# Mutational analysis of a minibinder against chorismate mutase

Target, a chorismate mutase sequence from Pseudomonadota: MARRIERQADELDAVRADLSARIAAIDVKAPYSCASDLKPDINQIRLIAHRNGLNPAVTVAHFVDSALSRGEQGALLHGWLRMLGDAIASERQDVRACDTFAAACSVRLAG

Starting design, a minibinder of 78 residues: SREELERDIEATKRVVRRAFETARRRGAEEGTADYIGDVKDFRRFVREVVPNPEILAVFEPLFDELLAEARRDKEAAA

Folding the sequences together gives this model.
Amino acid sequence: MARRIERQADELDAVRADLSARIAAIDVKAPYSCASDLKPDINQIRLIAHRNGLNPAVTVAHFVDSALSRGEQGALLHGWLRMLGDAIASERQDVRACDTFAAACSVRLAG
Amino acid sequence: SREELERDIEATKRVVRRAFETARRRGAEEGTADYIGDVKDFRRFVREVVPNPEILAVFEPLFDELLAEARRDKEAAA
């Protein structure tokens, strides 16, 4: 029992490391990429997060996709990628955690 | 336009208030009303991702309102 739980935690840490590496790659290429090139990368992050129960990351990835649809690019994208990184690192997967991230993202989209 | 921006800001404030009203309601039902950390996280995240200081200034009273409410709820539950 304890060994299986510890192995699941190690696997989740590996997923978080993979997602963090994906974010870093996007951050590096964002100044030289259009939204249509980046959306598949963001969607892959969302799908991986969803399969692994990283619920705040799913929420923030949705907002990043919306920002890309609105034409946000370059340096403006860096703030979104930082928020996505914070969401991936979050150890809370409950509705309140997701709503907190969603509220912050909503303010970002307003202005 | 300025009118559209003001409408979007006010709509966003309503969304934020509703999110924390839901947290208040659930906490009251379960006897766990401490969400001060969630409000502080919200404030930190907004300050990190919103580049325009005029927009941040418009939200500062909302941060103060939510934080004061969260503190009152924690005091009432103690």

The site on the target is mostly helical. Target M83, T100, F101, A103, A104, V107 and A110 form a largely nonpolar surface, bordered by charged residues that include R82, D86, R92, R96 and R108. The starting binder meets this surface with T12 and V16 of helix 1, with F42, F45, V46 and V49 of helix 2, and with V50 of the following loop. Binder D38 forms salt bridges with target R92 and R96, while I55 and F59 of helix 3 reach target G111 and V107, respectively.

All structures and binding effects described here are computed, and none has been measured. Each variant is made from the best design so far, called the reference, and compared with it.

## 1. E48D

Swapped into the starting design, E48D is predicted to impair binding. Binder E48, on helix 2, lies close to the similarly charged target D86. Aspartate keeps that negative charge on a shorter side chain and is less favorable in a helix, which may contribute. The variant has no reliably modelled binding mode, so its contacts cannot confirm this. E48 stays.

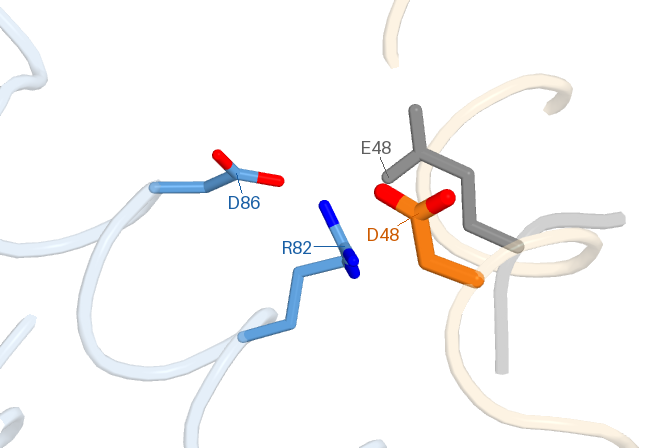
E48D beside target R82 and D86, with the old side chain in gray, the new one in orange and target residues in blue. Here and below, any dashes link polar atoms that lie close in one sampled model; a bond that most other predictions lack is treated as absent in the text.

## 2. F42D

For F42D, the prediction is weakened binding relative to the reference. Binder F42, on helix 2, rests against target A103, A104 and V107, whereas the aspartate variant cannot be placed on the target with confidence. The likely cost is burying a carboxylate against side chains that offer it neither hydrogen bonds nor an opposite charge. F42 is kept.

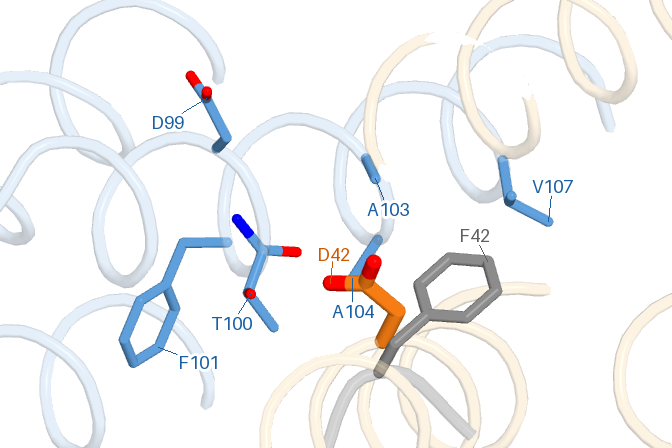
F42D, laid onto the earlier design's pose, with target D99, T100, F101, A103, A104 and V107.

## 3. F45L

The computed affinity of F45L is improved over the reference. Binder F45, on helix 2, contacts target M83, T100, F101 and A104. Leucine keeps M83, F101 and A104, and touches D86 in place of T100. Since the position remains hydrophobic, the gain may come from a smaller side chain fitting this surface more easily than a rigid ring. F45L is carried forward.

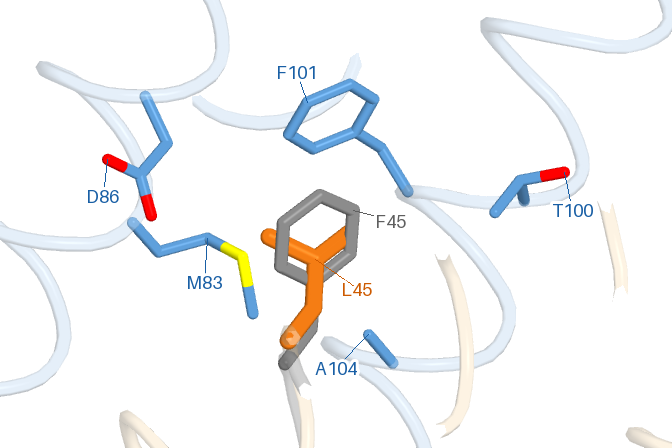
F45L among target M83, D86, T100, F101 and A104.

## 4. V16F

With V16F, the modelled association with the target deteriorates sharply. Binder V16, on helix 1, sits against target A103, and with phenylalanine there no dependable arrangement of the complex emerges. A valine facing an alanine suggests closely spaced helices, probably with too little room for an aromatic ring. The reference keeps V16.

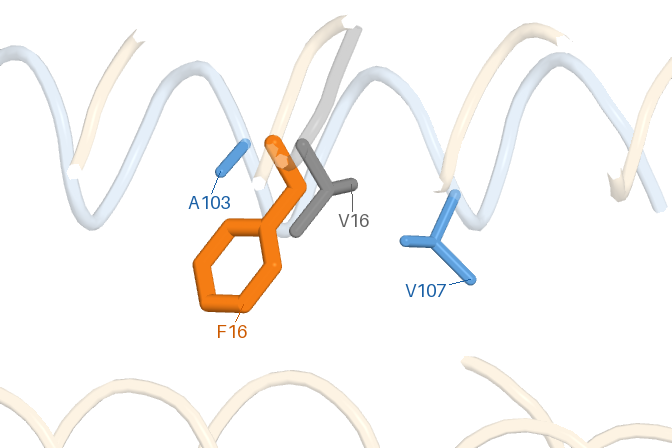
V16F with target A103 and V107.

## 5. F42L

Introduced into the reference, F42L leaves predicted binding about the same. Binder residue 42 gives up target A103, A104 and V107 and leans on T100 instead. Elsewhere, binder V15, T22 and R26 gain contacts with target S106, D99 and R96, respectively. Binder T12 parts from target S106 and binder V46 from target A104, and the backbone hydrogen bond between binder V49 and target R108 is lost. These changes may offset one another, and leucine, unlike aspartate, keeps the position nonpolar. The mutation is not adopted.

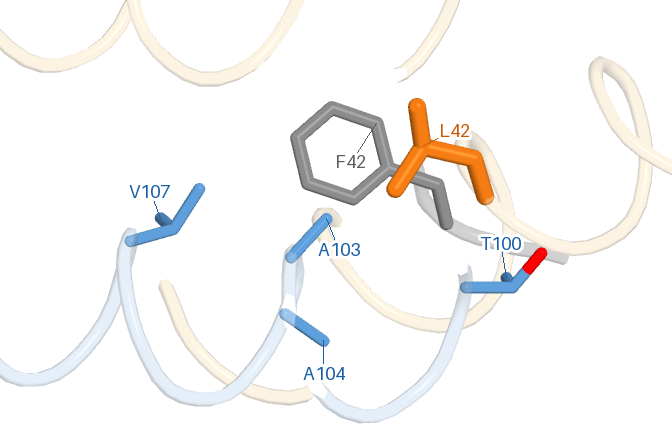
F42L with target T100, A103, A104 and V107.

## 6. G27A

The prediction for G27A is improved binding relative to the reference. Binder G27, in helix 1, has no consistent contact with the target. Alanine reaches target R96, and the adjacent binder R26 now does too. Alanine also favors helices far more than glycine does, so both the added packing and a steadier helix could contribute. G27A joins F45L in the reference.

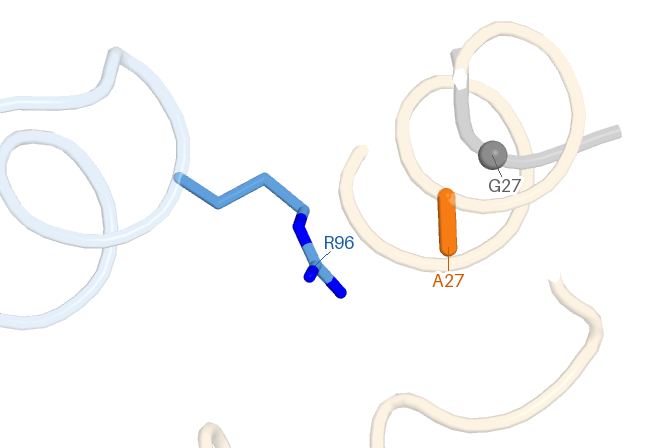
G27A with target R96.

## 7. E30W

The expected affinity of E30W is greatly diminished versus the reference. Binder E30, on helix 1, forms a salt bridge with target R96, although it also lies near the negative target D94. Tryptophan finds no lasting contact, and binder R26 loses its hold on target R96. The salt bridge appears to be worth much more than any relief from repulsion. E30 is retained.

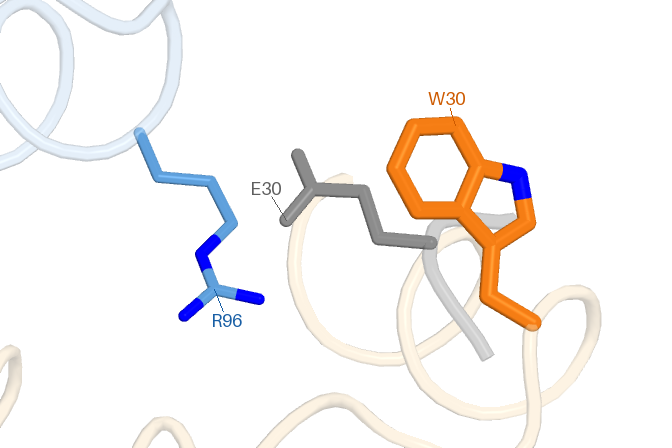
E30W with target R96.

## 8. D38N

With D38N, the predicted association seems to deteriorate. Binder D38, on helix 2, pairs with the charges of target R92 and R96 and also lies along R96. Asparagine leaves both arginines and hydrogen bonds to target T100, while binder A23 gains a contact with target R96. These replacements apparently do not make up for the lost polar links to the arginines. D38 stays.

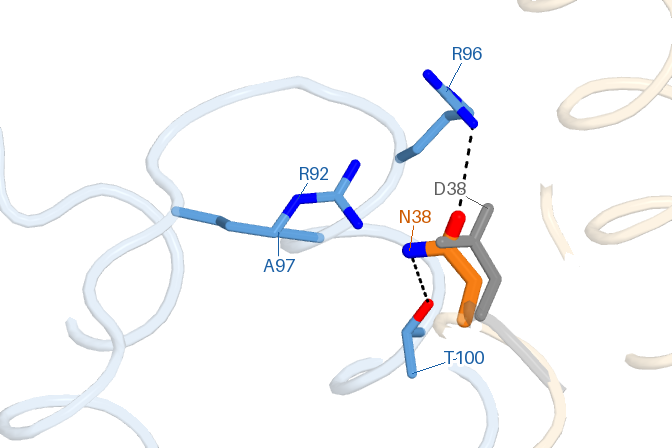
D38N with target R92, R96, A97 and T100.

## 9. F59N

Swapped into the reference, F59N is predicted to boost binding by a large margin. Binder F59, on helix 3, touches target V107, whereas asparagine makes no persistent contact. Binder V15 now meets target S106 and V107, binder D34 gains a backbone hydrogen bond with target R96, and binder L45 moves off target D86.

The asparagine's own contacts do not explain the gain. One possibility is that removing the bulky ring lets helix 1 settle better against the target. The reference becomes G27A/F45L/F59N.

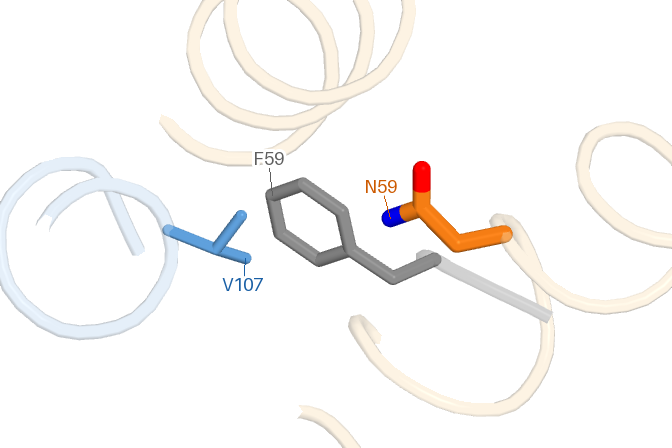
F59N with target V107.

## 10. D38H

For D38H, computed binding is essentially unchanged relative to the reference. Histidine replaces the salt bridges to target R92 and R96 with hydrogen bonds and still lies against R96. Binder P51 gains a contact with target R108, but the backbone hydrogen bond from binder D34 to target R96 and the salt bridge from binder D41 to target R92 disappear.

Taken with D38N, which was made on an earlier reference, this suggests that engaging the arginines matters more here than negative charge itself. The reference keeps D38.

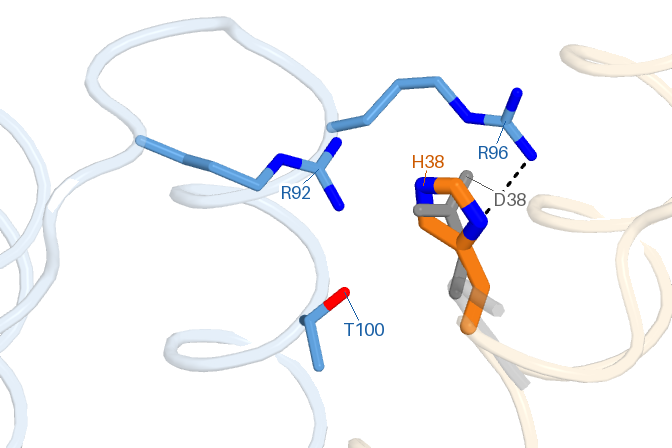
D38H with target R92, R96 and T100.

## 11. V49H

The modelled affinity of V49H is improved over the reference. Binder V49, at the end of helix 2, contacts target M83, A104 and R108. Histidine keeps M83 and the backbone hydrogen bond with R108, trades the other packing for target R82, and adds a hydrogen bond to target D86. Binder L45 loses its contact with target M83. A ring that can both pack and hydrogen bond plausibly suits this partly charged edge better than valine does. V49H is carried forward.

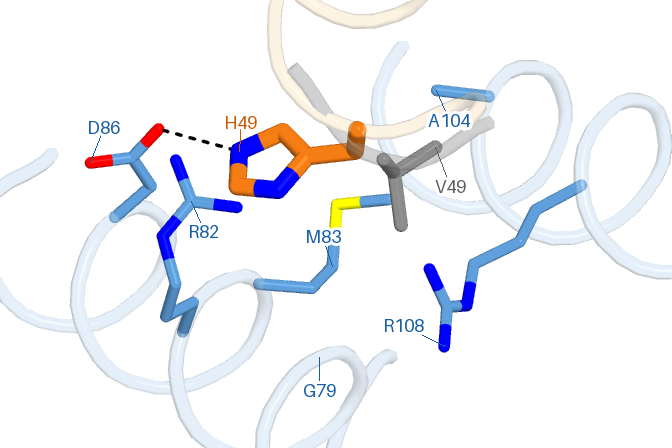
V49H among target G79, R82, M83, D86, A104 and R108.

## 12. R44I

With R44I, the predicted association seems to hold. Neither arginine nor isoleucine at this position on binder helix 2 engages the target consistently, which probably explains why so large a chemical change has so little effect. R44 remains.

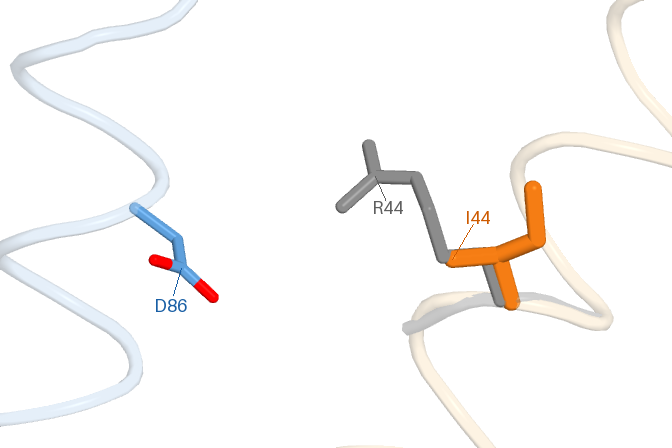
R44I with target D86.

## 13. V46I

Placed in the reference, V46I does not appreciably alter computed binding. Binder V46, on helix 2, touches target V107, and the larger isoleucine also reaches target A104. Binder R26 gains a contact with target D99 and binder R44 a salt bridge with target D86, while binder D34 loses its backbone hydrogen bond with target R96. Either branched side chain seems adequate, and V46 is kept.

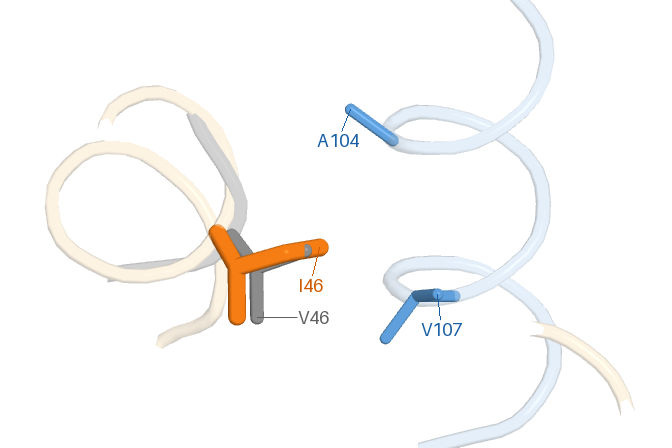
V46I with target A104 and V107.

## 14. F42L

Made on the current reference, F42L is predicted to leave binding about unchanged. This time binder L42 stays on target A103 and A104 and gives up only V107, while binder R26 gains target D99. The similar outcome in both backgrounds suggests that position 42 needs a hydrophobic side chain, though not necessarily an aromatic one. F42 stays.

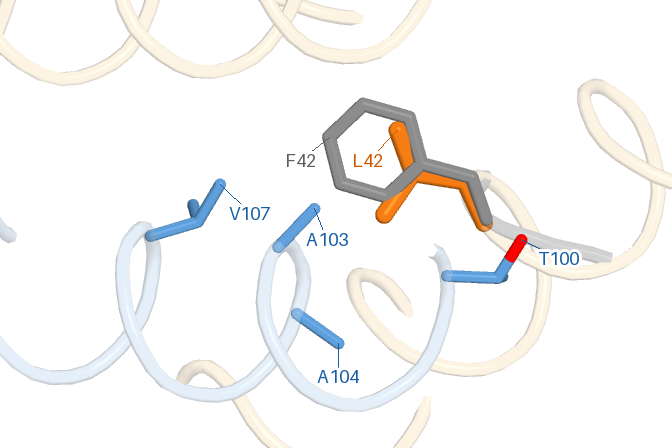
F42L in the current reference, with target T100, A103, A104 and V107.

## 15. Y35I

The expected affinity of Y35I is retained from the reference. Binder Y35, in the loop between helices 1 and 2, only grazes target R96, and isoleucine has no regular partner on the target. Binder A27 picks up a contact with target R96 and binder R44 a salt bridge with target D86, without evident benefit. The tyrosine appears to contribute little to the interface, and the mutation is not adopted.

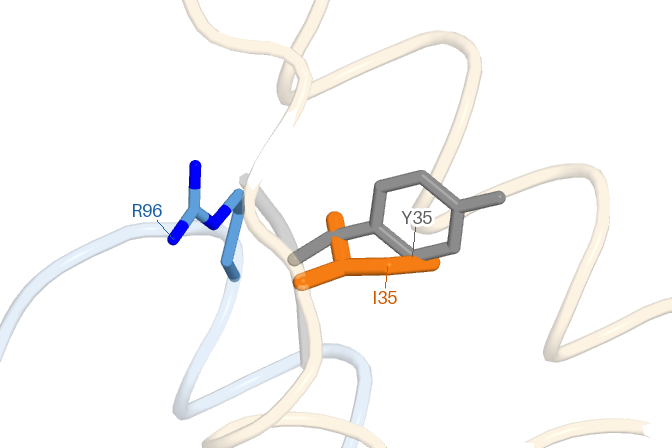
Y35I with target R96.

## 16. T32D

With T32D, the modelled association appears to hold. Binder T32, in the same loop, brushes target R96, and aspartate turns this into a salt bridge. That arginine already pairs with binder E30 and D38, so a further acidic partner may add little. The reference is unchanged.

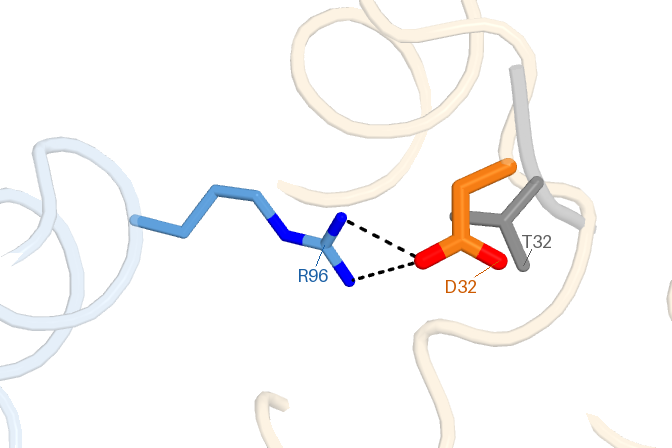
T32D with target R96.

## Best design

The best design is G27A/F45L/V49H/F59N, which has a confidently modelled interface and is predicted to bind far better than the start.

Final sequence: SREELERDIEATKRVVRRAFETARRRAAEEGTADYIGDVKDFRRLVREHVPNPEILAVNEPLFDELLAEARRDKEAAA

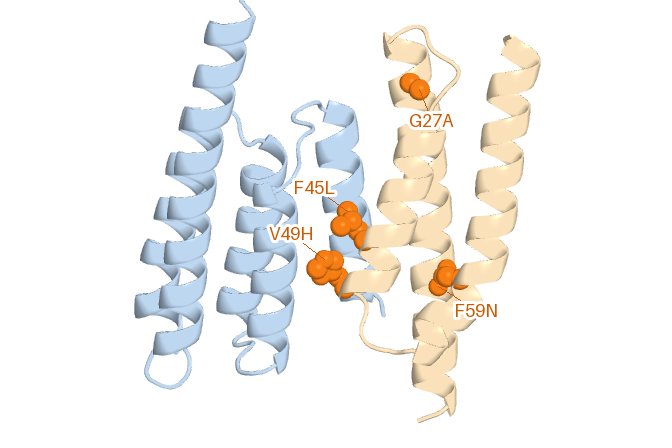
The whole final complex, with the target in pale blue, the binder in pale orange and the side chains that differ from the start as orange spheres.

## What this target wants from a binder

The predictions favor a hydrophobic center of moderate bulk against target T100, F101, A103, A104 and V107. Binder helix 2 supplies it with phenylalanine or leucine at 42, leucine in preference to phenylalanine at 45, and valine or isoleucine at 46. Binder T12, V15 and V50 add packing around target V107. At binder 59, asparagine is much preferred to phenylalanine, even without a steady contact of its own.

At the edges, the predictions favor polar partners for the target's charges. Target R92 and R96 are served by glutamate at binder 30 and by aspartate or histidine at 38, with support from binder D34 and D41 in the best design. Alanine is preferred to glycine at binder 27, and histidine at 49 suits target R82, M83 and D86. Binder positions 32, 35 and 44 tolerate the substitutions tried.

The changes to avoid, on these predictions, are a large ring at binder 16, an acidic side chain at 42, shortening E48 to aspartate, and replacements at 30 or 38 that let go of the target's arginines.